The target is the PIN family toxin component of a toxin-antitoxin system from Lautropia.

Target sequence: MKLLLDTQVMKAWLTGATDRLSAETIALLQDPQNERYYSTASIWELSLKEGMGASNVKLNPHQVVTELKEQGFIELSLRAATLWRAFRLSSRIQRDPFDRLLLAQAQQKGLKLLTVDPQMLQHELPEVLAA

Starting binder sequence: NEDEEFIEKMKKELKKYAKGDPELLMILMFYRIVKFAIMQEKKKEKSEKRKEEIKEWKKVAKKLEKIIEEEFGVKVENKY

This is the structural model for those sequences.
Amino acid sequence: MKLLLDTQVMKAWLTGATDRLSAETIALLQDPQNERYYSTASIWELSLKEGMGASNVKLNPHQVVTELKEQGFIELSLRAATLWRAFRLSSRIQRDPFDRLLLAQAQQKGLKLLTVDPQMLQHELPEVLAA
Amino acid sequence: NEDEEFIEKMKKELKKYAKGDPELLMILMFYRIVKFAIMQEKKKEKSEKRKEEIKEWKKVAKKLEKIIEEEFGVKVENKY
């Protein structure tokens, strides 16, 4: 499988709060046959939310990138085509711009987006997995 | 540094323009994401692929500027 972490799953994995993740998700992320991805959109979301005081766990974006790369995660850079797809997604699916970018990246690259977001999960999209 | 200054300016603009209008907030967030992406691409080593990517980002930025100005009556600053 080719797995893309949403921002919340990424944070839970890096901070060791894996009790917020299902046993199935932990097994998927530990399976060496799976490719594990993170998006620069999630890194930017961390940078914005850190400055807005929204998170109860503070993560340095540079340290996050370093740690993910050391664990063998593959970085997905934002592309202009991705933004265009994300802009055109139905607002019924998701209004959050970062979540729309992550979904668009998963669709364009054939990835499975791991998320805990009920708004994203309720639509039963084939590219979305419950974390 | 430049990334921190850009992010802080973006936060101020989002608070200023997006009071009580979630559609405007969404479009402004996309517009600022595009501007940030252009800035990051310009910091990387030059290549034909990167030049083309910046060109495509600029096309998206212009379309979003038009929507923001024409549909919402908001003039966006060109500085990041």

Every structure and outcome described here was computed, and none was measured in a laboratory.

Ile33Val, in the binder's second helix, came out behind the starting design in the prediction. Valine kept the branched, nonpolar character of isoleucine with one carbon fewer. Neither design could be placed reliably on the target, so no contacts could explain the difference, and the starting design remained the parent.

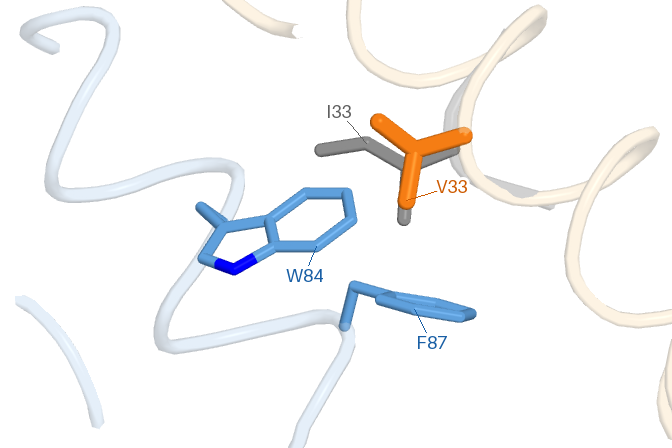
Ile33Val near target Trp84 and Phe87, with the old binder overlaid on the new pose, the old side chain gray, the new one orange and target residues blue. Each close-up shows one of several predicted models, with close polar atoms joined by dashes; the discussion ignores those that don't recur across predictions.

Glu23Val, earlier in the same helix, reduced predicted binding. It exchanged a negative charge for a small hydrophobic group. The binder's position on the target was still uncertain, leaving the cause unknown, and the mutation was dropped.

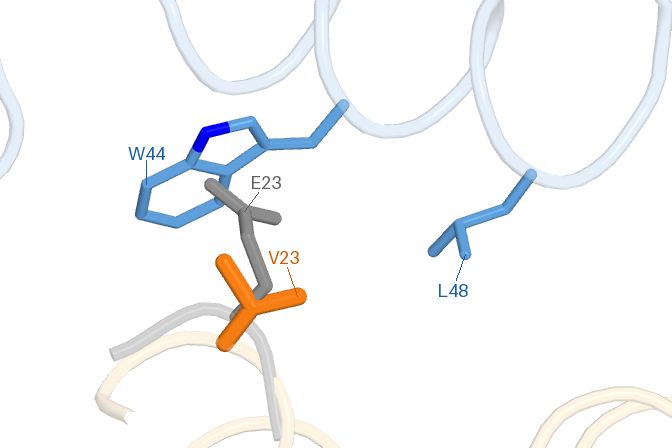
Glu23Val near target Trp44 and Leu48, with the old binder overlaid on the new pose.

Arg32Phe, also in the second helix, was predicted to boost binding greatly. The binder now took up a defined position, yet the new phenylalanine made no consistent contact with the target. The benefit was therefore probably indirect: an aromatic ring in place of a long, charged side chain may have improved the binder's own packing. This variant became the parent.

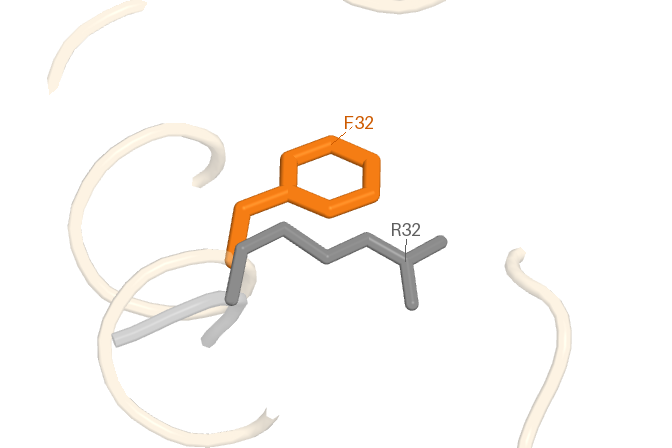
Arg32Phe, with no target residue near enough to be drawn.

Ile33Thr was expected to hurt badly. In the parent, the isoleucine lay against the target's Trp44, Phe98 and Leu101, whereas threonine reached Trp44 and Leu83. Binder Ile7 and Phe36 also lost target Leu48, and binder Gln40 lost target Trp44. A smaller, more polar side chain seemed a poor match for this hydrophobic patch, and isoleucine was retained.

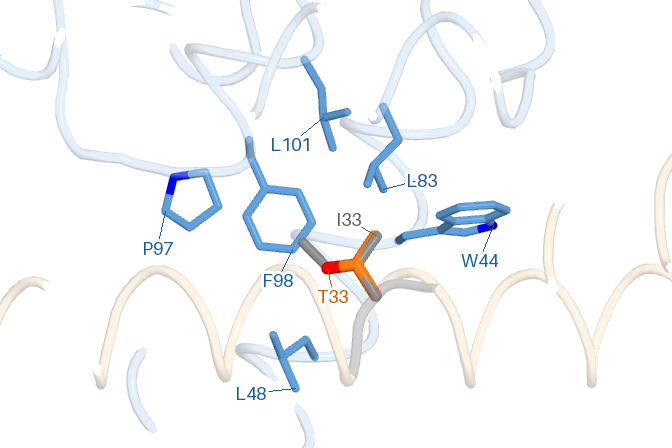
Ile33Thr among target Trp44, Leu48, Leu83, Pro97, Phe98 and Leu101.

Met29Lys with Lys49Glu, in the second and third helices, came out ahead in the prediction. Like methionine, lysine has a long nonpolar stem, and it still rested on target Pro97. Binder position 49 had no lasting target contact with either residue. Elsewhere, binder Ile33 gained target Leu83 and binder Val60 gained target Ala80, suggesting a snugger fit. Neither mutation could be credited alone, and both were carried forward.

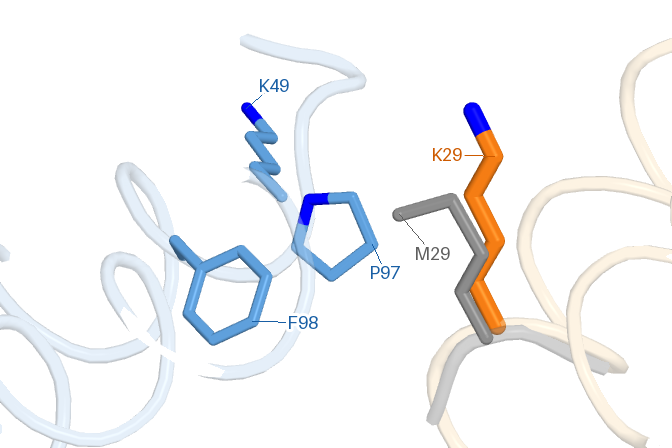
Met29Lys beside target Lys49, Pro97 and Phe98.

Glu23Gln with Glu56His, again in the second and third helices, sharply reduced predicted binding. Binder Glu23 had grazed target Ser91 and Arg95, while the neutral glutamine made no regular contact. Position 56 only brushed target Ala80 before and after. Binder Met26 lost target Arg95, and binder Ile33 lost target Leu83. Removing a negative charge near the arginine may have contributed, though the histidine could also have been responsible. Both were discarded.

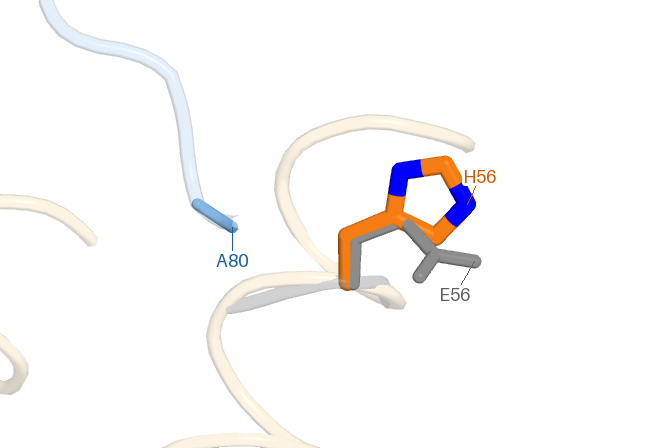
Glu56His next to target Ala80.

Ile33Thr with Trp57Leu was predicted to be severely damaging. Threonine hydrogen-bonded to target Trp44 but gave up the isoleucine's contacts with Leu83, Phe98 and Leu101. In the binder's third helix, the broad ring of Trp57 had covered target Leu78, Arg79, Ala80 and Leu83, of which leucine kept only Ala80. New contacts between the first helix and target Trp44 evidently did not compensate. Ile33Thr had already fared poorly alone, so the cost of Trp57Leu remained uncertain. The parent was kept.

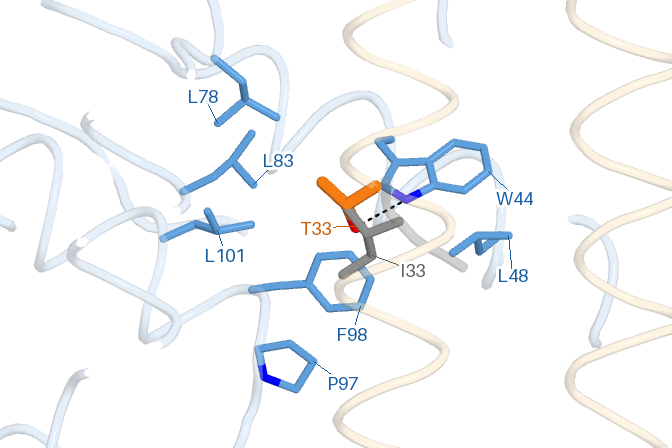
Ile33Thr with target Trp44, Leu48, Leu78, Leu83, Pro97, Phe98 and Leu101.

Ile7Gln with Phe36Ala, in the first and second helices, fell far behind in the prediction. Both original side chains had pressed against target Leu48. The polar glutamine merely skimmed target Trp44 and Ser47, and the small alanine reached only Trp44. The pair thus removed nonpolar cover from the leucine on two sides, a plausible reason for the decline, and was not adopted.

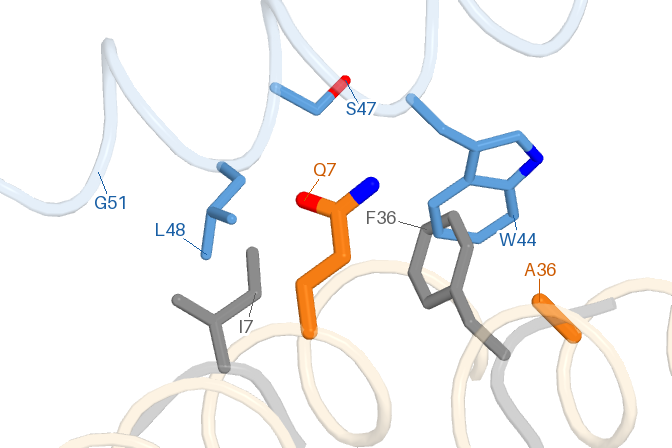
Ile7Gln and Phe36Ala near target Trp44, Ser47, Leu48 and Gly51.

Asn78Ser left predicted binding essentially unchanged. It swapped one small polar residue for another in a loop near the binder's C-terminus, where neither engaged the target consistently. The parent kept its asparagine.

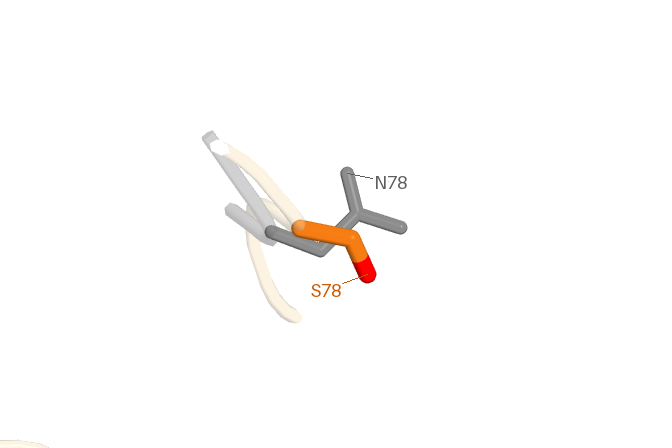
Asn78Ser, with no target residue within drawing range.

Phe36Leu with Val60Leu was predicted to diminish binding substantially. Leucine at position 36 held on to target Trp44 but lost Leu48, as alanine had. In the third helix, the larger residue at position 60 traded target Ala80 for Leu83 while keeping Trp84, and binder Ile27 lost target Phe87. Both mutations preserved hydrophobicity, which suggested that shape and reach mattered too. Neither was kept.

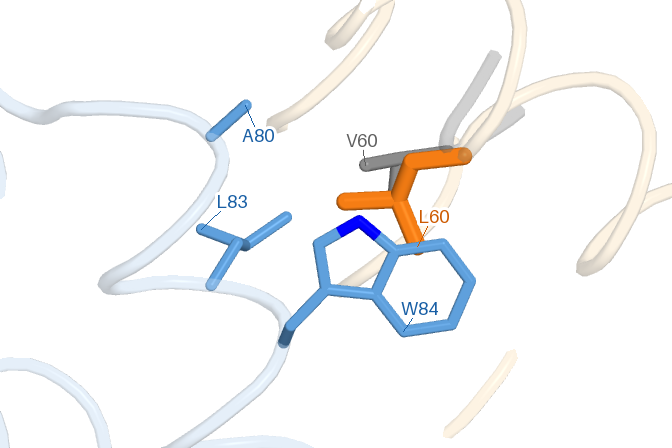
Val60Leu facing target Ala80, Leu83 and Trp84.

Met10Ile with Leu64Met, in the first and third helices, was expected to hurt considerably. Binder Met10 had lain against target Leu48, which the shorter, branched isoleucine hardly reached. Binder Leu64 had sat against target Trp84 and Phe87, whereas methionine made only glancing contact with Leu83 and Phe87. Packing appeared to loosen at two separate sites, and the parent stayed as it was.

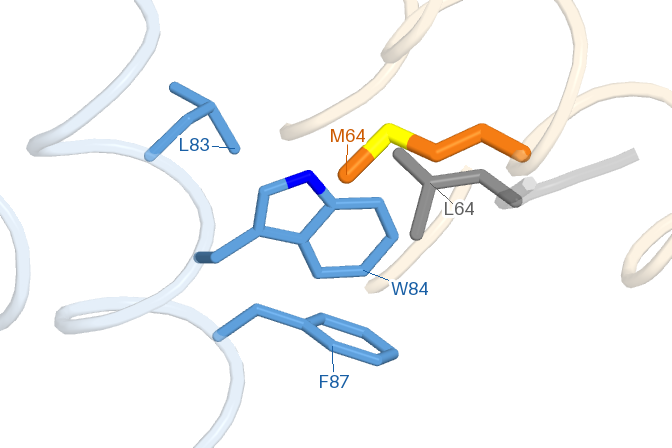
Leu64Met near target Leu83, Trp84 and Phe87.

Ile27Thr with Tyr31Leu, both in the second helix, improved predicted binding. Threonine, branched like isoleucine, maintained the contact with target Phe87, and position 31 had no persistent target contact in either form. Binder Ile33 gained target Pro97. The smaller side chains may have let the helix settle differently, but the contacts did not reveal which mutation helped. This variant became the new parent.

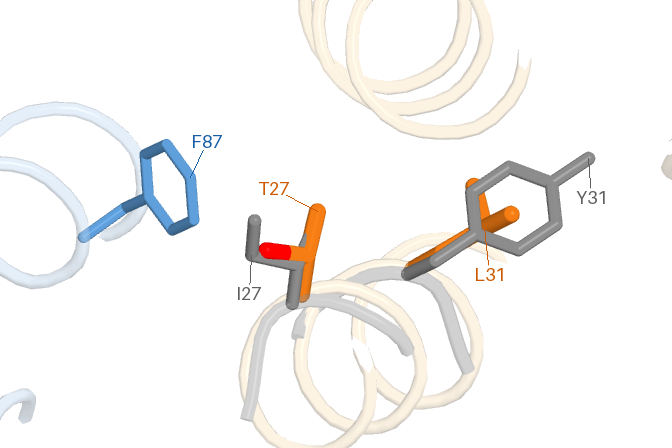
Ile27Thr beside target Phe87.

Ile33Met with Ala37Asp, a turn apart on the second helix, was predicted to be highly damaging. In the parent, binder Ile33 nestled among target Trp44, Leu83, Pro97, Phe98 and Leu101, and binder Ala37 touched Trp44. The variant could no longer be positioned with confidence. Methionine may have fitted the patch poorly, or aspartate may have brought a charge against a nonpolar ring. Both were set aside.

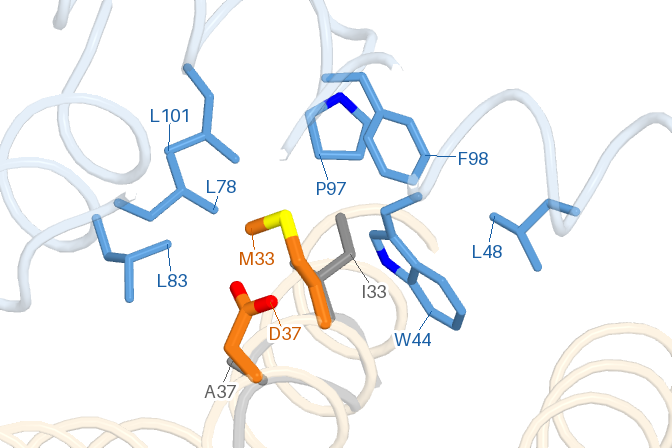
Ile33Met and Ala37Asp with target Trp44, Leu48, Leu78, Leu83, Pro97, Phe98 and Leu101.

Phe30Ile with Gln40Ile, also on the second helix, came out far behind in the prediction. Binder Phe30 had filled a site formed by target Leu83, Ala86, Phe87, Pro97, Arg100 and Leu101, while binder Gln40 leaned on target Trp44. Again no dependable pose remained. Isoleucine probably could not fill the space of the aromatic ring, although the change at position 40 may have shared the blame. The parent was retained.

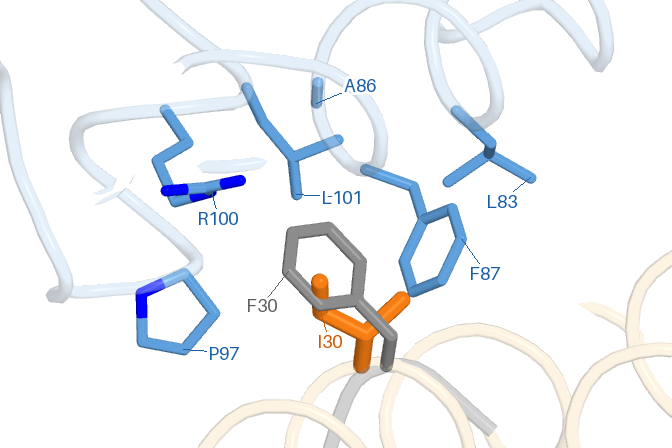
Phe30Ile among target Leu83, Ala86, Phe87, Pro97, Arg100 and Leu101.

Lys63Met, in the third helix, was predicted to diminish binding. Both side chains lay against target Trp84, and the only contact lost was a distant one, between binder Lys11 and target Gly51. A lysine's positive charge can interact favorably with a tryptophan ring, which might explain the preference, but the contacts did not establish this. Lysine stayed.

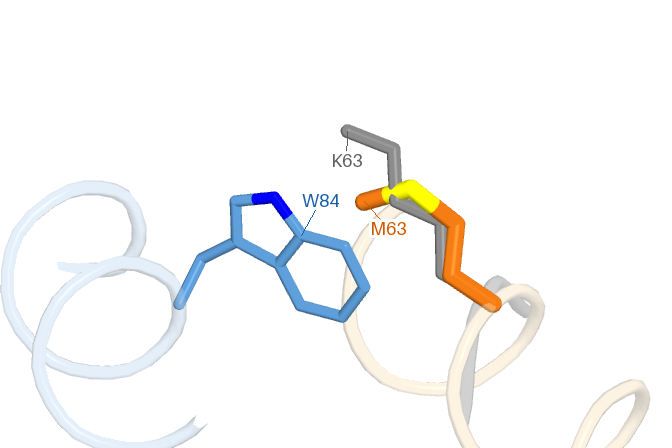
Lys63Met against target Trp84.

Phe30Leu with Phe36Ala greatly reduced predicted binding. Leucine at position 30 kept target Leu83, Phe87 and Pro97 but lost Ala86, Arg100 and Leu101. Alanine at position 36 once more lost target Leu48. The first helix also rearranged its contacts, gaining target Trp44 while losing Gly51 and Met52. Removing both rings likely left the nonpolar surface underfilled, and the variant was discarded.

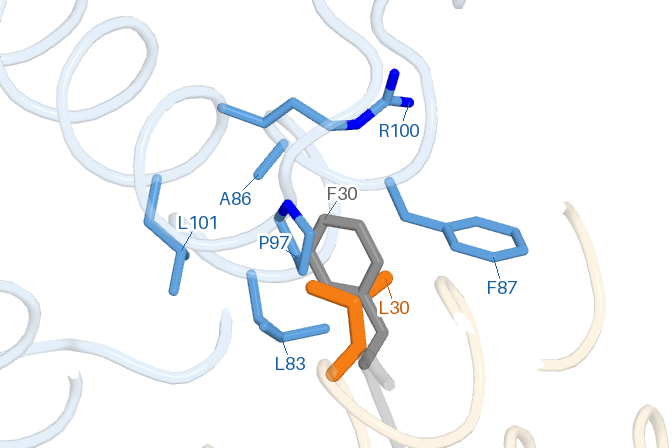
Phe30Leu with target Leu83, Ala86, Phe87, Pro97, Arg100 and Leu101.

Thr27Ser with Leu64Val came out behind in the prediction. Serine still met target Phe87, while the shorter valine kept Phe87 but no longer reached Trp84. Binder Glu23 gained a hydrogen bond to target Ser91, apparently too little to offset the trimming of two side chains. Methionine at position 64 had also lost the tryptophan, hinting that leucine suited this spot. Neither mutation was carried forward.

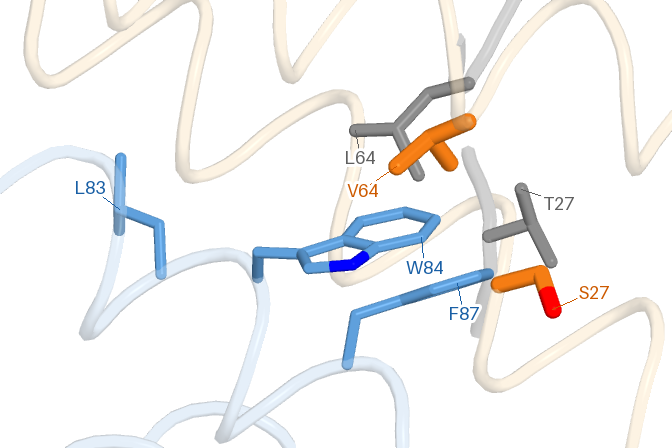
Leu64Val and Thr27Ser near target Leu83, Trp84 and Phe87.

Met10Ile with Lys63Val was expected to hurt a great deal. In this parent, binder Met10 spanned target Leu48 and Met52, and isoleucine held neither. Valine at position 63 still touched target Trp84, but binder Ile33 lost target Trp44 and Leu83, and binder Val60 lost target Ala80. Both new residues were shorter and branched close to the backbone, which may have cost reach and helix stability. The parent was unchanged.

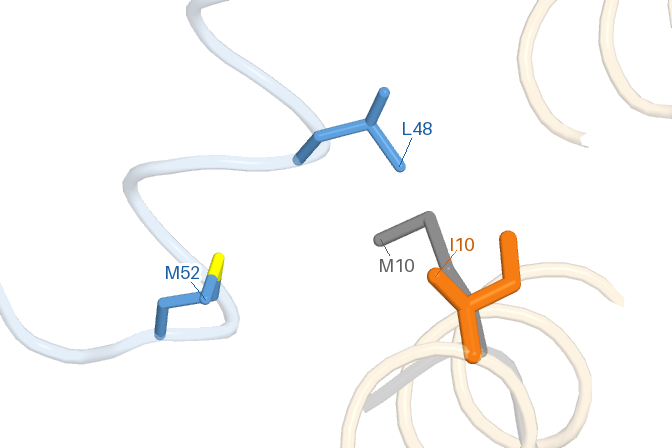
Met10Ile near target Leu48 and Met52.

Met10Trp with Phe30Arg was predicted to weaken binding markedly. Despite its size, tryptophan only grazed target Leu48 and lost Met52. Arginine at position 30 retained target Phe87 and Pro97 but lost the rest of the site, and it placed a positive charge near target Arg100, where repulsion was likely. Binder Lys29 gained a salt bridge with target Asp96, but binder Pro22 and Met26 lost contacts. This pair was not kept.

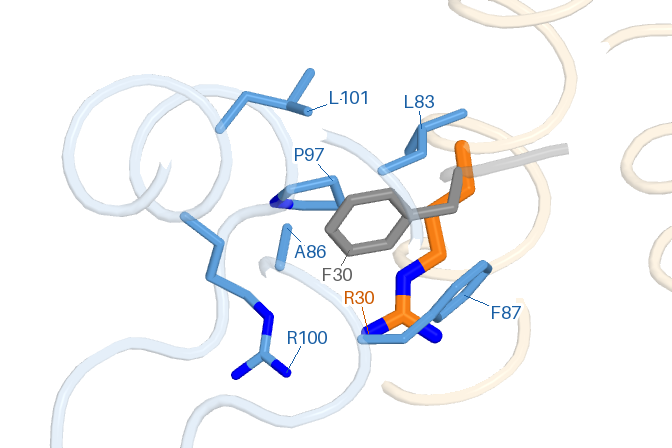
Phe30Arg among target Leu83, Ala86, Phe87, Pro97, Arg100 and Leu101.

The best design overall carried Ile27Thr, Met29Lys, Tyr31Leu, Arg32Phe and Lys49Glu. It came out far ahead of the starting design in the prediction, with a confidently modelled interface.

Final binder sequence: NEDEEFIEKMKKELKKYAKGDPELLMTLKFLFIVKFAIMQEKKKEKSEERKEEIKEWKKVAKKLEKIIEEEFGVKVENKY

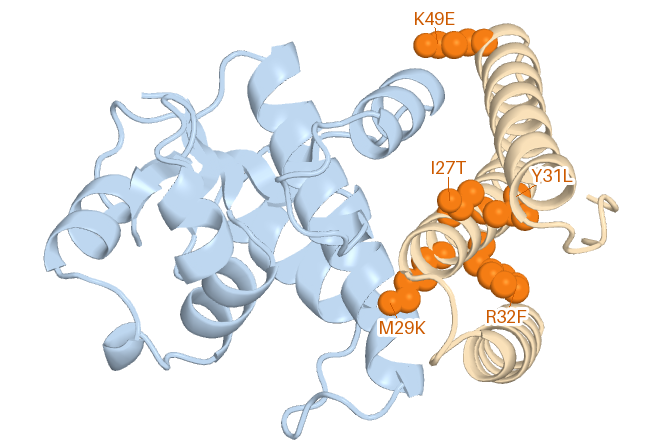
The final complex, with the target pale blue, the binder pale orange and side chains that differ from the start shown as orange spheres.

For this target, the predictions favored a broad, closely fitted hydrophobic face. At its center, binder position 30 suited a phenylalanine in the site around target Leu83, Phe87, Pro97 and Leu101, and position 33 an isoleucine reaching Trp44 and Phe98. On one flank, binder Ile7, the flexible Met10 and the aromatic Phe36 covered target Leu48, with the small Ala37 against target Trp44. On the other, binder Trp57 spread over target Leu78 to Ala80, while binder Val60, Lys63 and Leu64 gathered around target Trp84. At the rim, binder Glu23 and Glu53 formed salt bridges with target Arg95 and Arg79. Most of these preferences came from paired mutations, so they were less certain than those for Ile33 and Lys63.

The predictions argued against shrinking the central side chains, making them polar, or placing a positive charge at binder position 30, beside target Arg100. Even exchanges between hydrophobic residues often fared poorly. The favored variants instead preserved the core contacts and changed nearby or non-contacting positions, most notably with a phenylalanine at binder position 32.